The target is an acylphosphatase from Actinomycetes.

Target sequence: MRAAEATITGRVQGVGYRFAAVRRARELGLRGWVRNARDGTVRALIIGDDSAVAQMLDWCSSGPPAALVANVHAVERHPSDYADVTDFDLLP

Starting binder sequence: MKKERIKNLIKKIDKFQAQLPKGWYYKDKGDYFELYDPKGRLVAKIESDSEDDLIDALAFVVMLDKQ

Modelled complex:
Amino acid sequence: MRAAEATITGRVQGVGYRFAAVRRARELGLRGWVRNARDGTVRALIIGDDSAVAQMLDWCSSGPPAALVANVHAVERHPSDYADVTDFDLLP
Amino acid sequence: MKKERIKNLIKKIDKFQAQLPKGWYYKDKGDYFELYDPKGRLVAKIESDSEDDLIDALAFVVMLDKQ
């Protein structure tokens, strides 16, 4: 069980990233959320099995075809702090 | 205030429908919209009237339509 908070930089807003991320995260059985930040980044909380979190972070470095991802910066979090996060949600 | 939100949402949805690829459609569920592919499969929920969300949804649909 692992939790990571990722900041995705590049041309990543307005390209379908959040919707594609929700689809991929749910395919992997992950909990969390994804949102656009005012600084132009996409932010995500990714919680689940260690292998699934690693696959999701790998996917984040590519994103959907229209995205141009420059960097994915991940910070480790404690999964126990997020027991109330039960699905993978798209946040505005 | 509620009527103005509905008018604005209707305008955004009408504009959004015109941009969907052939065969794709949406259903208005009141508090959210559902997007369906040409085979009638539910692909996404749009839970806000944010223009940013609609732009992202359109880009996502275009990606899926090309697959």
């Amino acid at each position: 069980m692992r939790a990571a908070e990722a900041t995705i930089t590049g041309r990543v807003q307005g390209v379908g990233y959040r919707f594609a991320a929700v689809r991929r995260a749910r395919e992997l059985g992950l909990r969390g959320w994804v949102r656009n930040a005012r600084d132009g980044t996409v932010r995500a909380l990714i919680i689940g099995d260690d292998s699934a979190v690693a696959q999701m972070l790998d996917w984040c470095s590519s994103g959907p075809p229209a995205a141009l991802v420059a960097n994915v910066h991940a910070v480790e979090r404690h999964p126990s702090d997020y027991a109330d996060v039960t699905d993978f949600d798209l946040l505005p | 205030m509620k009527k103005e939100r509905i008018k604005n949402l209707i305008k955004k949805i009408d504009k959004f429908q015109a941009q969907l690829p052939k065969g794709w459609y949406y259903k208005d569920k009141g508090d959210y919209f559902e997007l369906y592919d040409p085979k009638g499969r539910l692909v996404a929920k749009i839970e806000s009237d944010s223009e940013d969300d609609l732009i992202d949804a359109l880009a996502f649909v275009v990606m899926l339509d090309k697959q």

All structures and binding outcomes described here are computed predictions, not measurements.

## Mutant 1: Asp28Lys/Lys66Ala

The binder's Asp28, on strand 1, and Lys66, at the end of helix 2, make no lasting contact with the target. Replacing both is predicted to be deleterious, so the starting design remains the parent sequence, on which the next mutant is built. Neither new residue engages the target, and the contacts leave the result unexplained.

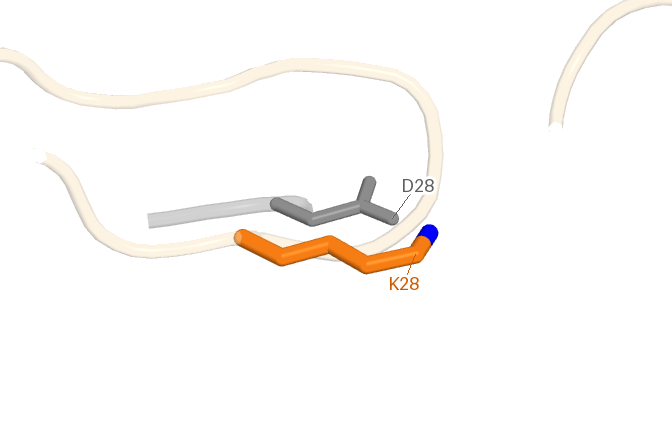
Asp28Lys is shown with the old side chain gray and the new one orange; target residues, blue in other close-ups, are too distant to appear. Dashes in these pictures mark polar contacts in a single prediction; the text counts only contacts that most of the models share.

## Mutant 2: Asp53Tyr/Phe60Ile

On binder helix 2, Asp53 forms a salt bridge with target Arg18, while Phe60 rests against target Phe19, Ala20 and Arg23. This mutant underperforms badly in silico and cannot be placed reliably on the target. Tyrosine lacks the charge for the bridge, and isoleucine probably covers less of the target helix than an aromatic ring does. Either loss could be responsible.

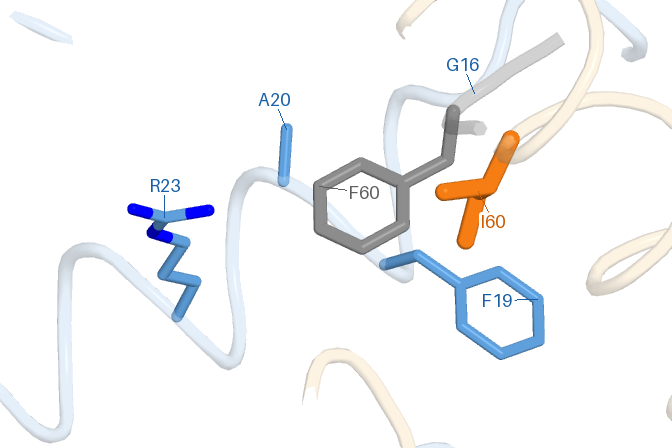
Phe60Ile is overlaid on the parent's pose beside target Gly16, Phe19, Ala20 and Arg23.

## Mutant 3: Asp53Ser/Asp56Phe

Both binder aspartates pair with target Arg18. Asp56 also hydrogen-bonds to the backbone of target Gly14, Val15 and Gly16 and touches target Phe19. The substitutions are predicted to destabilize the complex severely, and no dependable binding mode emerges. A loop's backbone NH groups can cradle a carboxylate, which a phenyl ring cannot imitate. That is a likely cause, although the charge at position 53 disappears too.

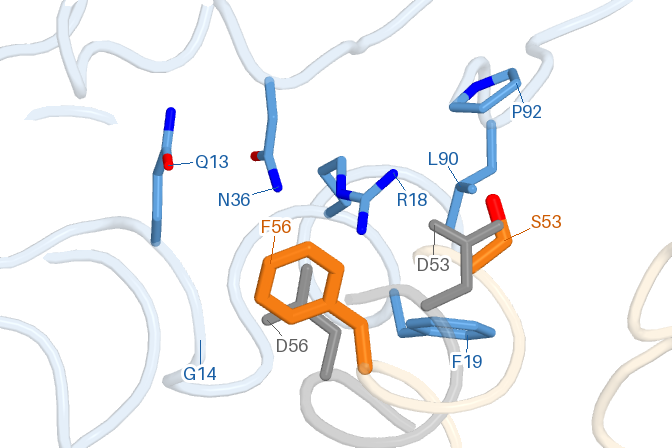
Asp53Ser/Asp56Phe is superimposed on the parent's pose, with target Gln13, Gly14, Arg18, Phe19, Asn36, Leu90 and Pro92.

## Mutant 4: Leu54Phe/Ala57Leu/Asp65Leu

Of these three residues on binder helix 2, only Ala57 consistently meets the target, at Phe19. The combination is computed to be unfavorable and is dropped. Leu57 still touches that ring, and binder Leu42 gains a backbone hydrogen bond to target Arg26. Nothing in these contacts accounts for the decline, a reminder that an added interaction need not improve a design.

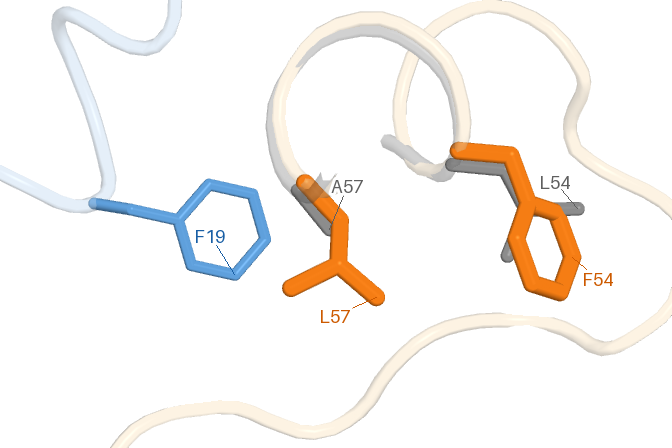
Leu54Phe and Ala57Leu appear with target Phe19.

## Mutant 5: Asp14Glu/Asp53Ile/Ala57Leu

Binder Asp14, on helix 1, has no regular target partner, whereas Asp53 pairs with target Arg18 and Ala57 touches target Phe19. The mutant outperforms the starting design in silico and becomes the parent sequence.

Ile53 lies against target Phe19, Leu90 and Pro92, while binder Asp52 takes over the salt bridge to target Arg18 and adds a backbone hydrogen bond. Leu57 keeps its contact with target Phe19, though binder Ile46 loses its own. More hydrophobic cover around the ring, with the arginine still paired, may explain the gain, but no substitution is tested alone.

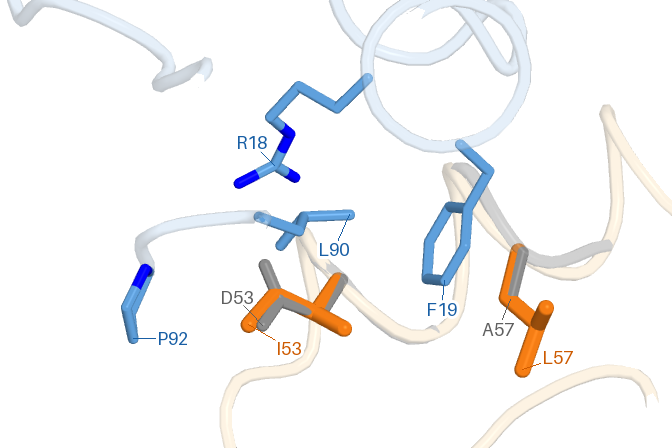
Asp53Ile and Ala57Leu are shown among target Arg18, Phe19, Leu90 and Pro92.

## Mutant 6: Asp52Met/Ile53Arg/Phe60Asn

In the new parent sequence, Asp52 holds target Arg18, Ile53 meets target Phe19, Leu90 and Pro92, and Phe60 covers target Phe19, Ala20 and Arg23. Changing all three is predicted to be strongly deleterious, leaving the binder's placement uncertain. Plausibly, target Arg18 now faces a positive charge instead of an acid, while its neighbor Phe19 loses hydrophobic cover.

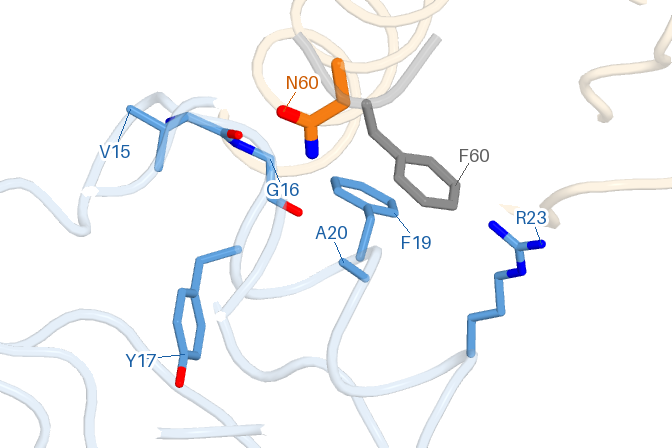
Phe60Asn is laid onto the parent's pose near target Val15, Gly16, Tyr17, Phe19, Ala20 and Arg23.

## Mutant 7: Ile53Asp/Asp65Leu

Binder Ile53, which touches target Phe19, Leu90 and Pro92, reverts to aspartate, and Asp65, which has no persistent target contact, becomes leucine. The pair is predicted to stabilize the complex and is carried forward.

Asp53 reclaims target Arg18 from binder Asp52, and binder Asp56 no longer packs against target Gly16. Binder Trp24 now reaches target Arg23, Leu35 reaches target Phe19, and Arg41 approaches the like-charged target Arg26. Such scattered changes suggest a shift in how the binder sits. This parent sequence shares Leu57 and Leu65 with mutant 4, casting suspicion on that mutant's Leu54Phe.

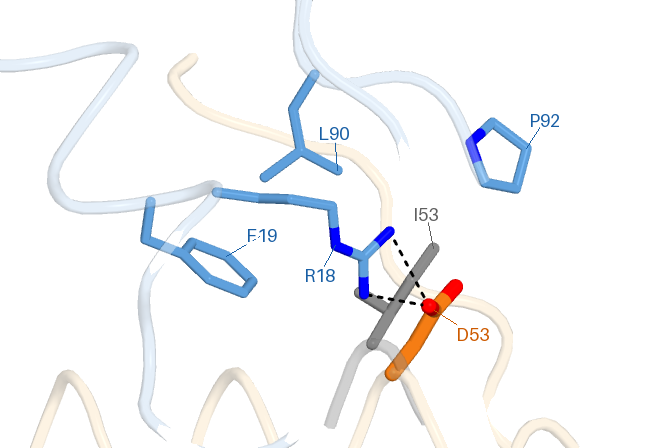
Ile53Asp is drawn with target Arg18, Phe19, Leu90 and Pro92.

## Mutant 8: Lys7Met/Glu14Asn/Met63Glu

Lys7 and Glu14 on binder helix 1 lie outside the interface, while Met63 on helix 2 leans on target Pro65. In silico, this mutant underperforms the parent sequence. Glu63 still meets the proline, and binder Asp37 gains a salt bridge to target Arg26. A carboxylate probably suits the nonpolar proline ring less well than methionine, though the helix 1 substitutions may contribute.

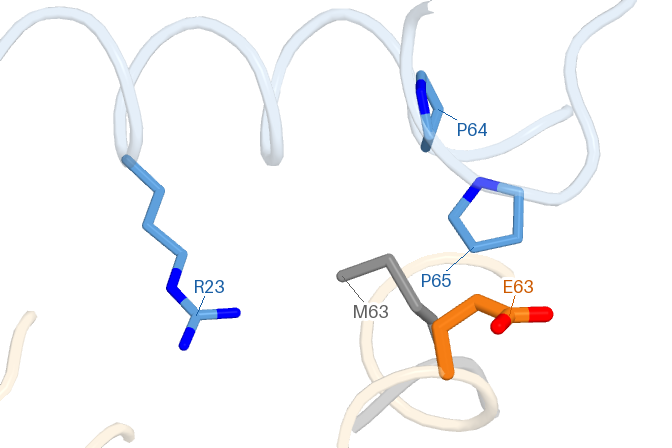
Met63Glu is shown near target Arg23, Pro64 and Pro65.

## Mutant 9: Leu42Glu/Asp56Thr/Phe60Gln

Leu42, in a binder loop, makes a backbone hydrogen bond to target Arg26. Asp56 engages the target's Gly14–Gly16 loop, Arg18 and Phe19, and Phe60 touches target Phe19 and Ala20. The result is computed to be highly unfavorable, with no trustworthy model of the complex. Neutral threonine is presumably a poor substitute for the carboxylate, as is polar glutamine for the ring, but their effects cannot be separated.

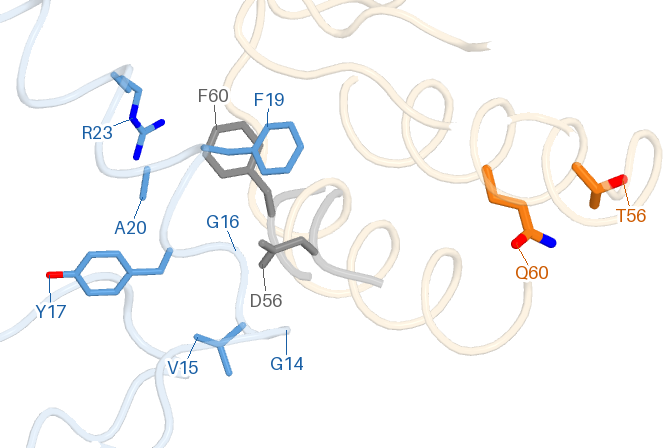
Asp56Thr and Phe60Gln are overlaid on the parent's pose with target Gly14, Val15, Gly16, Tyr17, Phe19, Ala20 and Arg23.

## Mutant 10: Leu42Ala/Val43Ile/Leu57Pro

Binder Leu42 bonds to target Arg26, Val43 on strand 3 touches target Val22, and Leu57 meets target Phe19. These substitutions are predicted to destabilize the complex greatly, and its arrangement becomes unclear. Proline is the leading suspect on chemical grounds: it lacks a backbone NH and could distort helix 2 right beside binder Asp56.

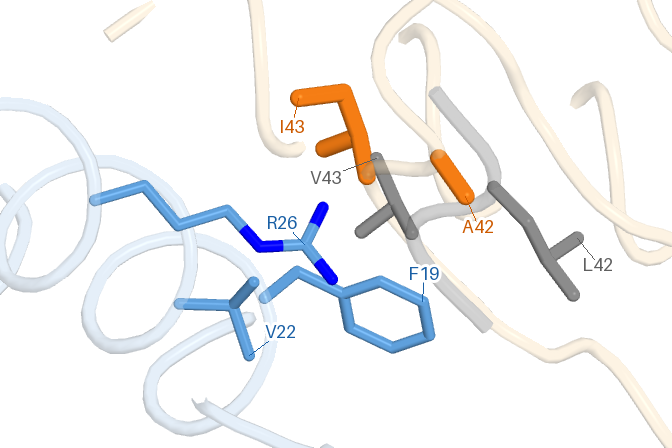
Leu42Ala and Val43Ile are superimposed on the parent's pose beside target Phe19, Val22 and Arg26.

## Mutant 11: Leu57Ala/Leu65Asp

Two binder residues return to their starting identities: Leu57, which touches target Phe19, and Leu65, which has no regular target partner. The mutant underperforms by a wide margin in silico.

Ala57 still meets the ring, and binder Asp56 and Met63 regain packing against target Gly16 and Pro64, respectively. However, binder Trp24, Leu35 and Arg41 lose the target neighbors they acquired in mutant 7. One or both leucines apparently support that broader interface, Leu65 perhaps by acting within the binder's own fold.

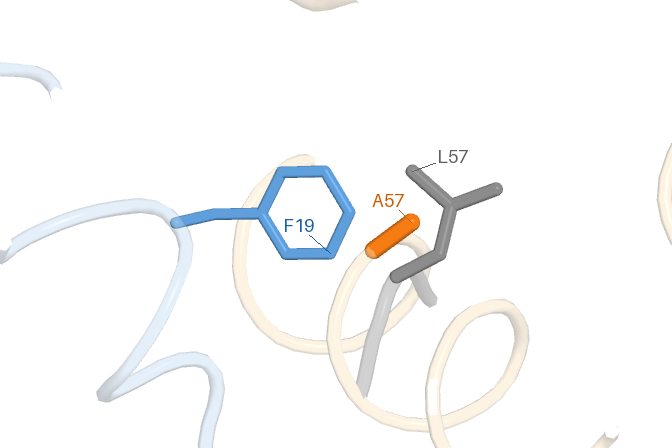
Leu57Ala appears next to target Phe19.

## Mutant 12: Phe60Asp/Gln67Asn

Binder Phe60 sits against target Phe19 and Ala20, while the terminal Gln67 only grazes target Arg23. The pair is predicted to be severely deleterious, and the binder finds no convincing position. Putting a charge against a hydrophobic patch is the likelier cause. Isoleucine, asparagine, glutamine and aspartate at position 60 all accompany the same outcome, although always alongside other substitutions.

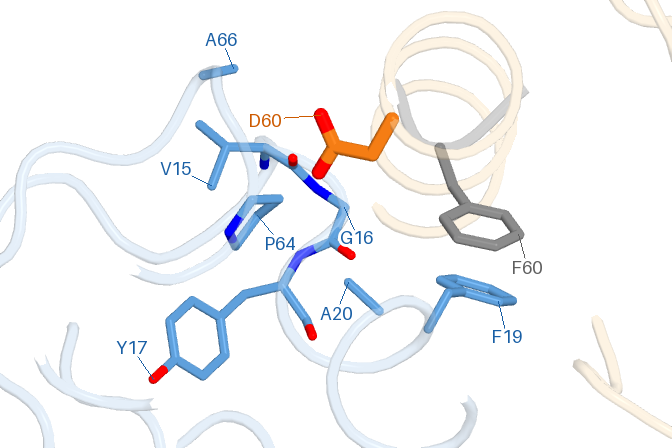
Phe60Asp is laid onto the parent's pose among target Val15, Gly16, Tyr17, Phe19, Ala20, Pro64 and Ala66.

## Mutant 13: Leu35Phe/Glu47Lys

Leu35 on binder strand 2 touches target Phe19, and Glu47 on strand 3 has no lasting target contact. This combination is computed to be favorable, and both substitutions enter the parent sequence. Phe35 keeps the contact with target Phe19, binder Val43 now joins it there, and Lys47 stays clear of the target. A larger aromatic side chain may fill the pocket around the ring more snugly, though the charge reversal could also matter.

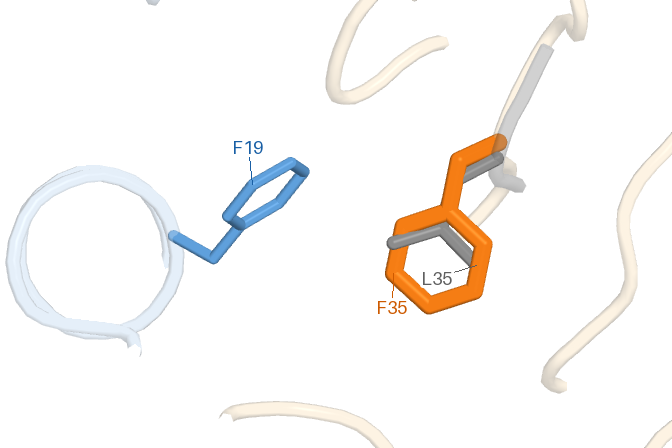
Leu35Phe is drawn beside target Phe19.

## Mutant 14: Gly40Asp/Leu54Phe

Neither Gly40, in a binder loop, nor Leu54, on helix 2, regularly touches the target. Together, the substitutions are predicted to destabilize the complex markedly. The new residues also stay off the target, yet binder Phe35 loses contact with target Phe19. Glycine permits turns that other residues strain to make, and phenylalanine needs more room than leucine, so either change might reshape the pocket indirectly.

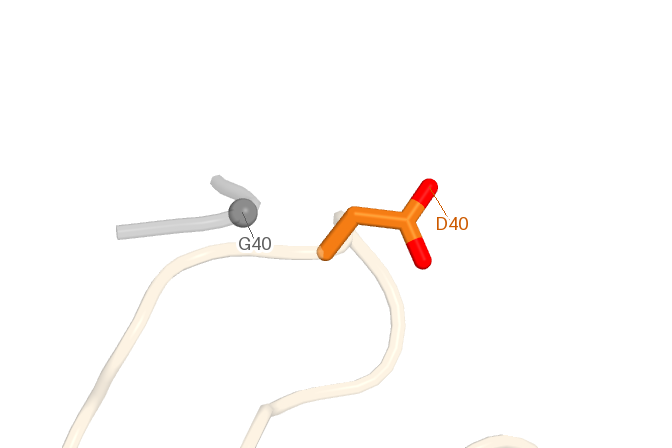
Gly40Asp is shown with no target residue near enough to draw.

## Mutant 15: Asp28Lys/Leu54Phe

Binder Asp28 and Leu54 both lack steady partners on the target. Their replacement is computed to be very unfavorable. Neither new residue gains a partner, and although binder Lys47 reaches target Pro92, binder Trp24, Phe35 and Arg41 stop packing against target Arg23, Phe19 and Arg26, respectively. Every mutant carrying Leu54Phe underperforms in silico, suggesting that its bulk disturbs the fold. Asp28Lys, also present in mutant 1, may share the blame.

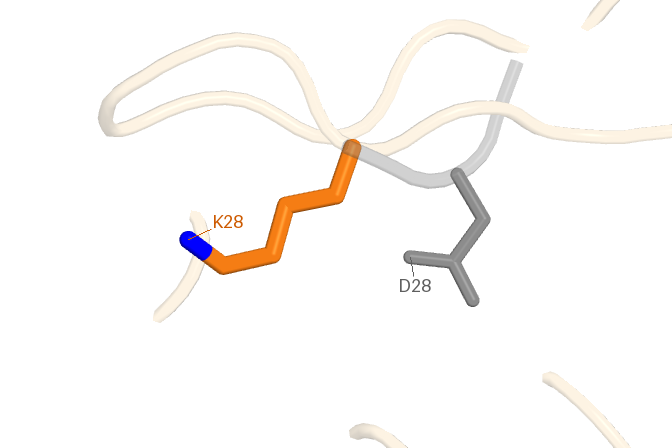
Asp28Lys appears without target residues, none being close enough.

## Mutant 16: Phe16Ala/Gly23Lys/Asp31Asn

The binder's Phe16, on helix 1, and its loop residues Gly23 and Asp31 make no sustained target contact. The mutant is predicted to be deleterious and is set aside. Its new residues make none either, so the interface offers no explanation. Removing a large ring or a loop glycine might weaken the binder's fold.

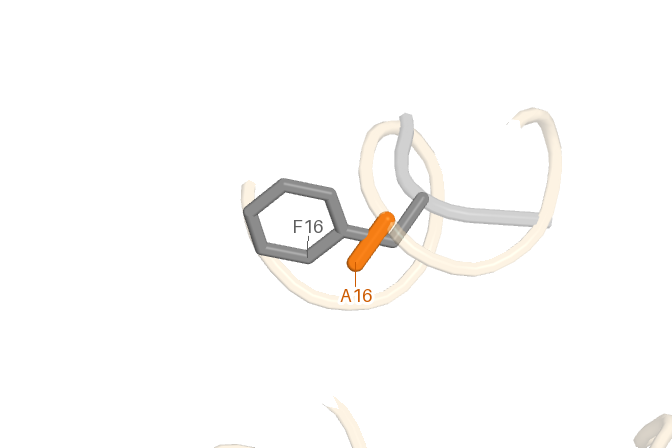
Phe16Ala is shown, with the target too distant to draw.

## Mutant 17: Glu14Asp/Gly23Lys/Phe33Tyr

Binder Glu14 on helix 1, Gly23 in a loop and Phe33 on strand 2 all lie outside the interface. This mutant underperforms in silico, so the parent sequence stands. No new contacts appear to explain why. Gly23Lys is shared with mutant 16 and adjoins binder Trp24, which hints at a role for that loop's shape without establishing one.

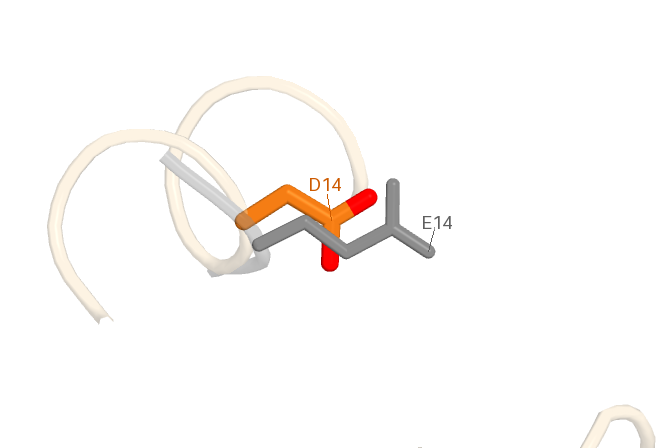
Glu14Asp is drawn with no target residue in range.

## The resulting design

The best design is mutant 13, which carries Asp14Glu/Leu35Phe/Glu47Lys/Ala57Leu/Asp65Leu and far outperforms the starting binder in silico, with a confidently predicted interface.

Final binder sequence: MKKERIKNLIKKIEKFQAQLPKGWYYKDKGDYFEFYDPKGRLVAKIKSDSEDDLIDLLAFVVMLLKQ

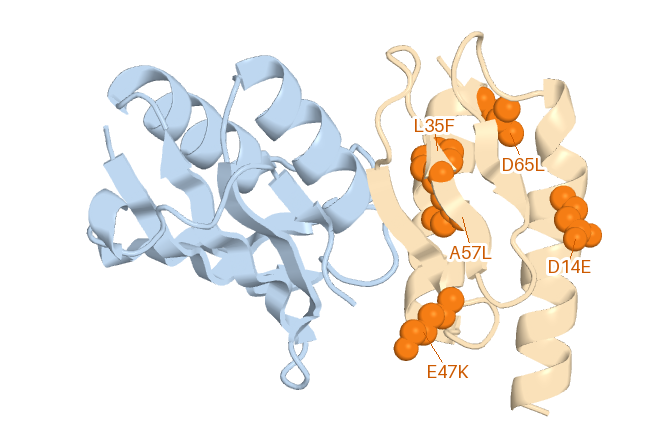
The whole final complex shows the target in pale blue, the binder in pale orange and the side chains that differ from the start as orange spheres.

## What this target wants from a binder

The predictions favor a hydrophobic pocket around target Phe19, built from aromatic rings at binder positions 35 and 60 and aliphatic side chains at Val43, Ala44, Ile46 and Leu57. Beside it, they favor an aspartate at binder position 56 to meet the target's Gly14–Gly16 backbone and Arg18. A second acid pairs with that arginine in every parent sequence, from binder position 53 or 52.

Around this center, binder Ile55 and Ala59 lie against target Gly14 and Val15, Met63 against target Pro65, and Trp24 against target Arg23, while Leu42 makes a backbone hydrogen bond to target Arg26. Leucines at binder positions 57 and 65 are favored as a pair, although only the first touches the target.

Because every mutant combines substitutions, what to avoid is an inference. The predictions argue against losing the binder's Asp56 or Phe60, and against proline within helix 2, phenylalanine at position 54 or an acid at position 63. They also suggest keeping the binder's loop glycines at 23 and 40, since residues outside the interface may still position those within it.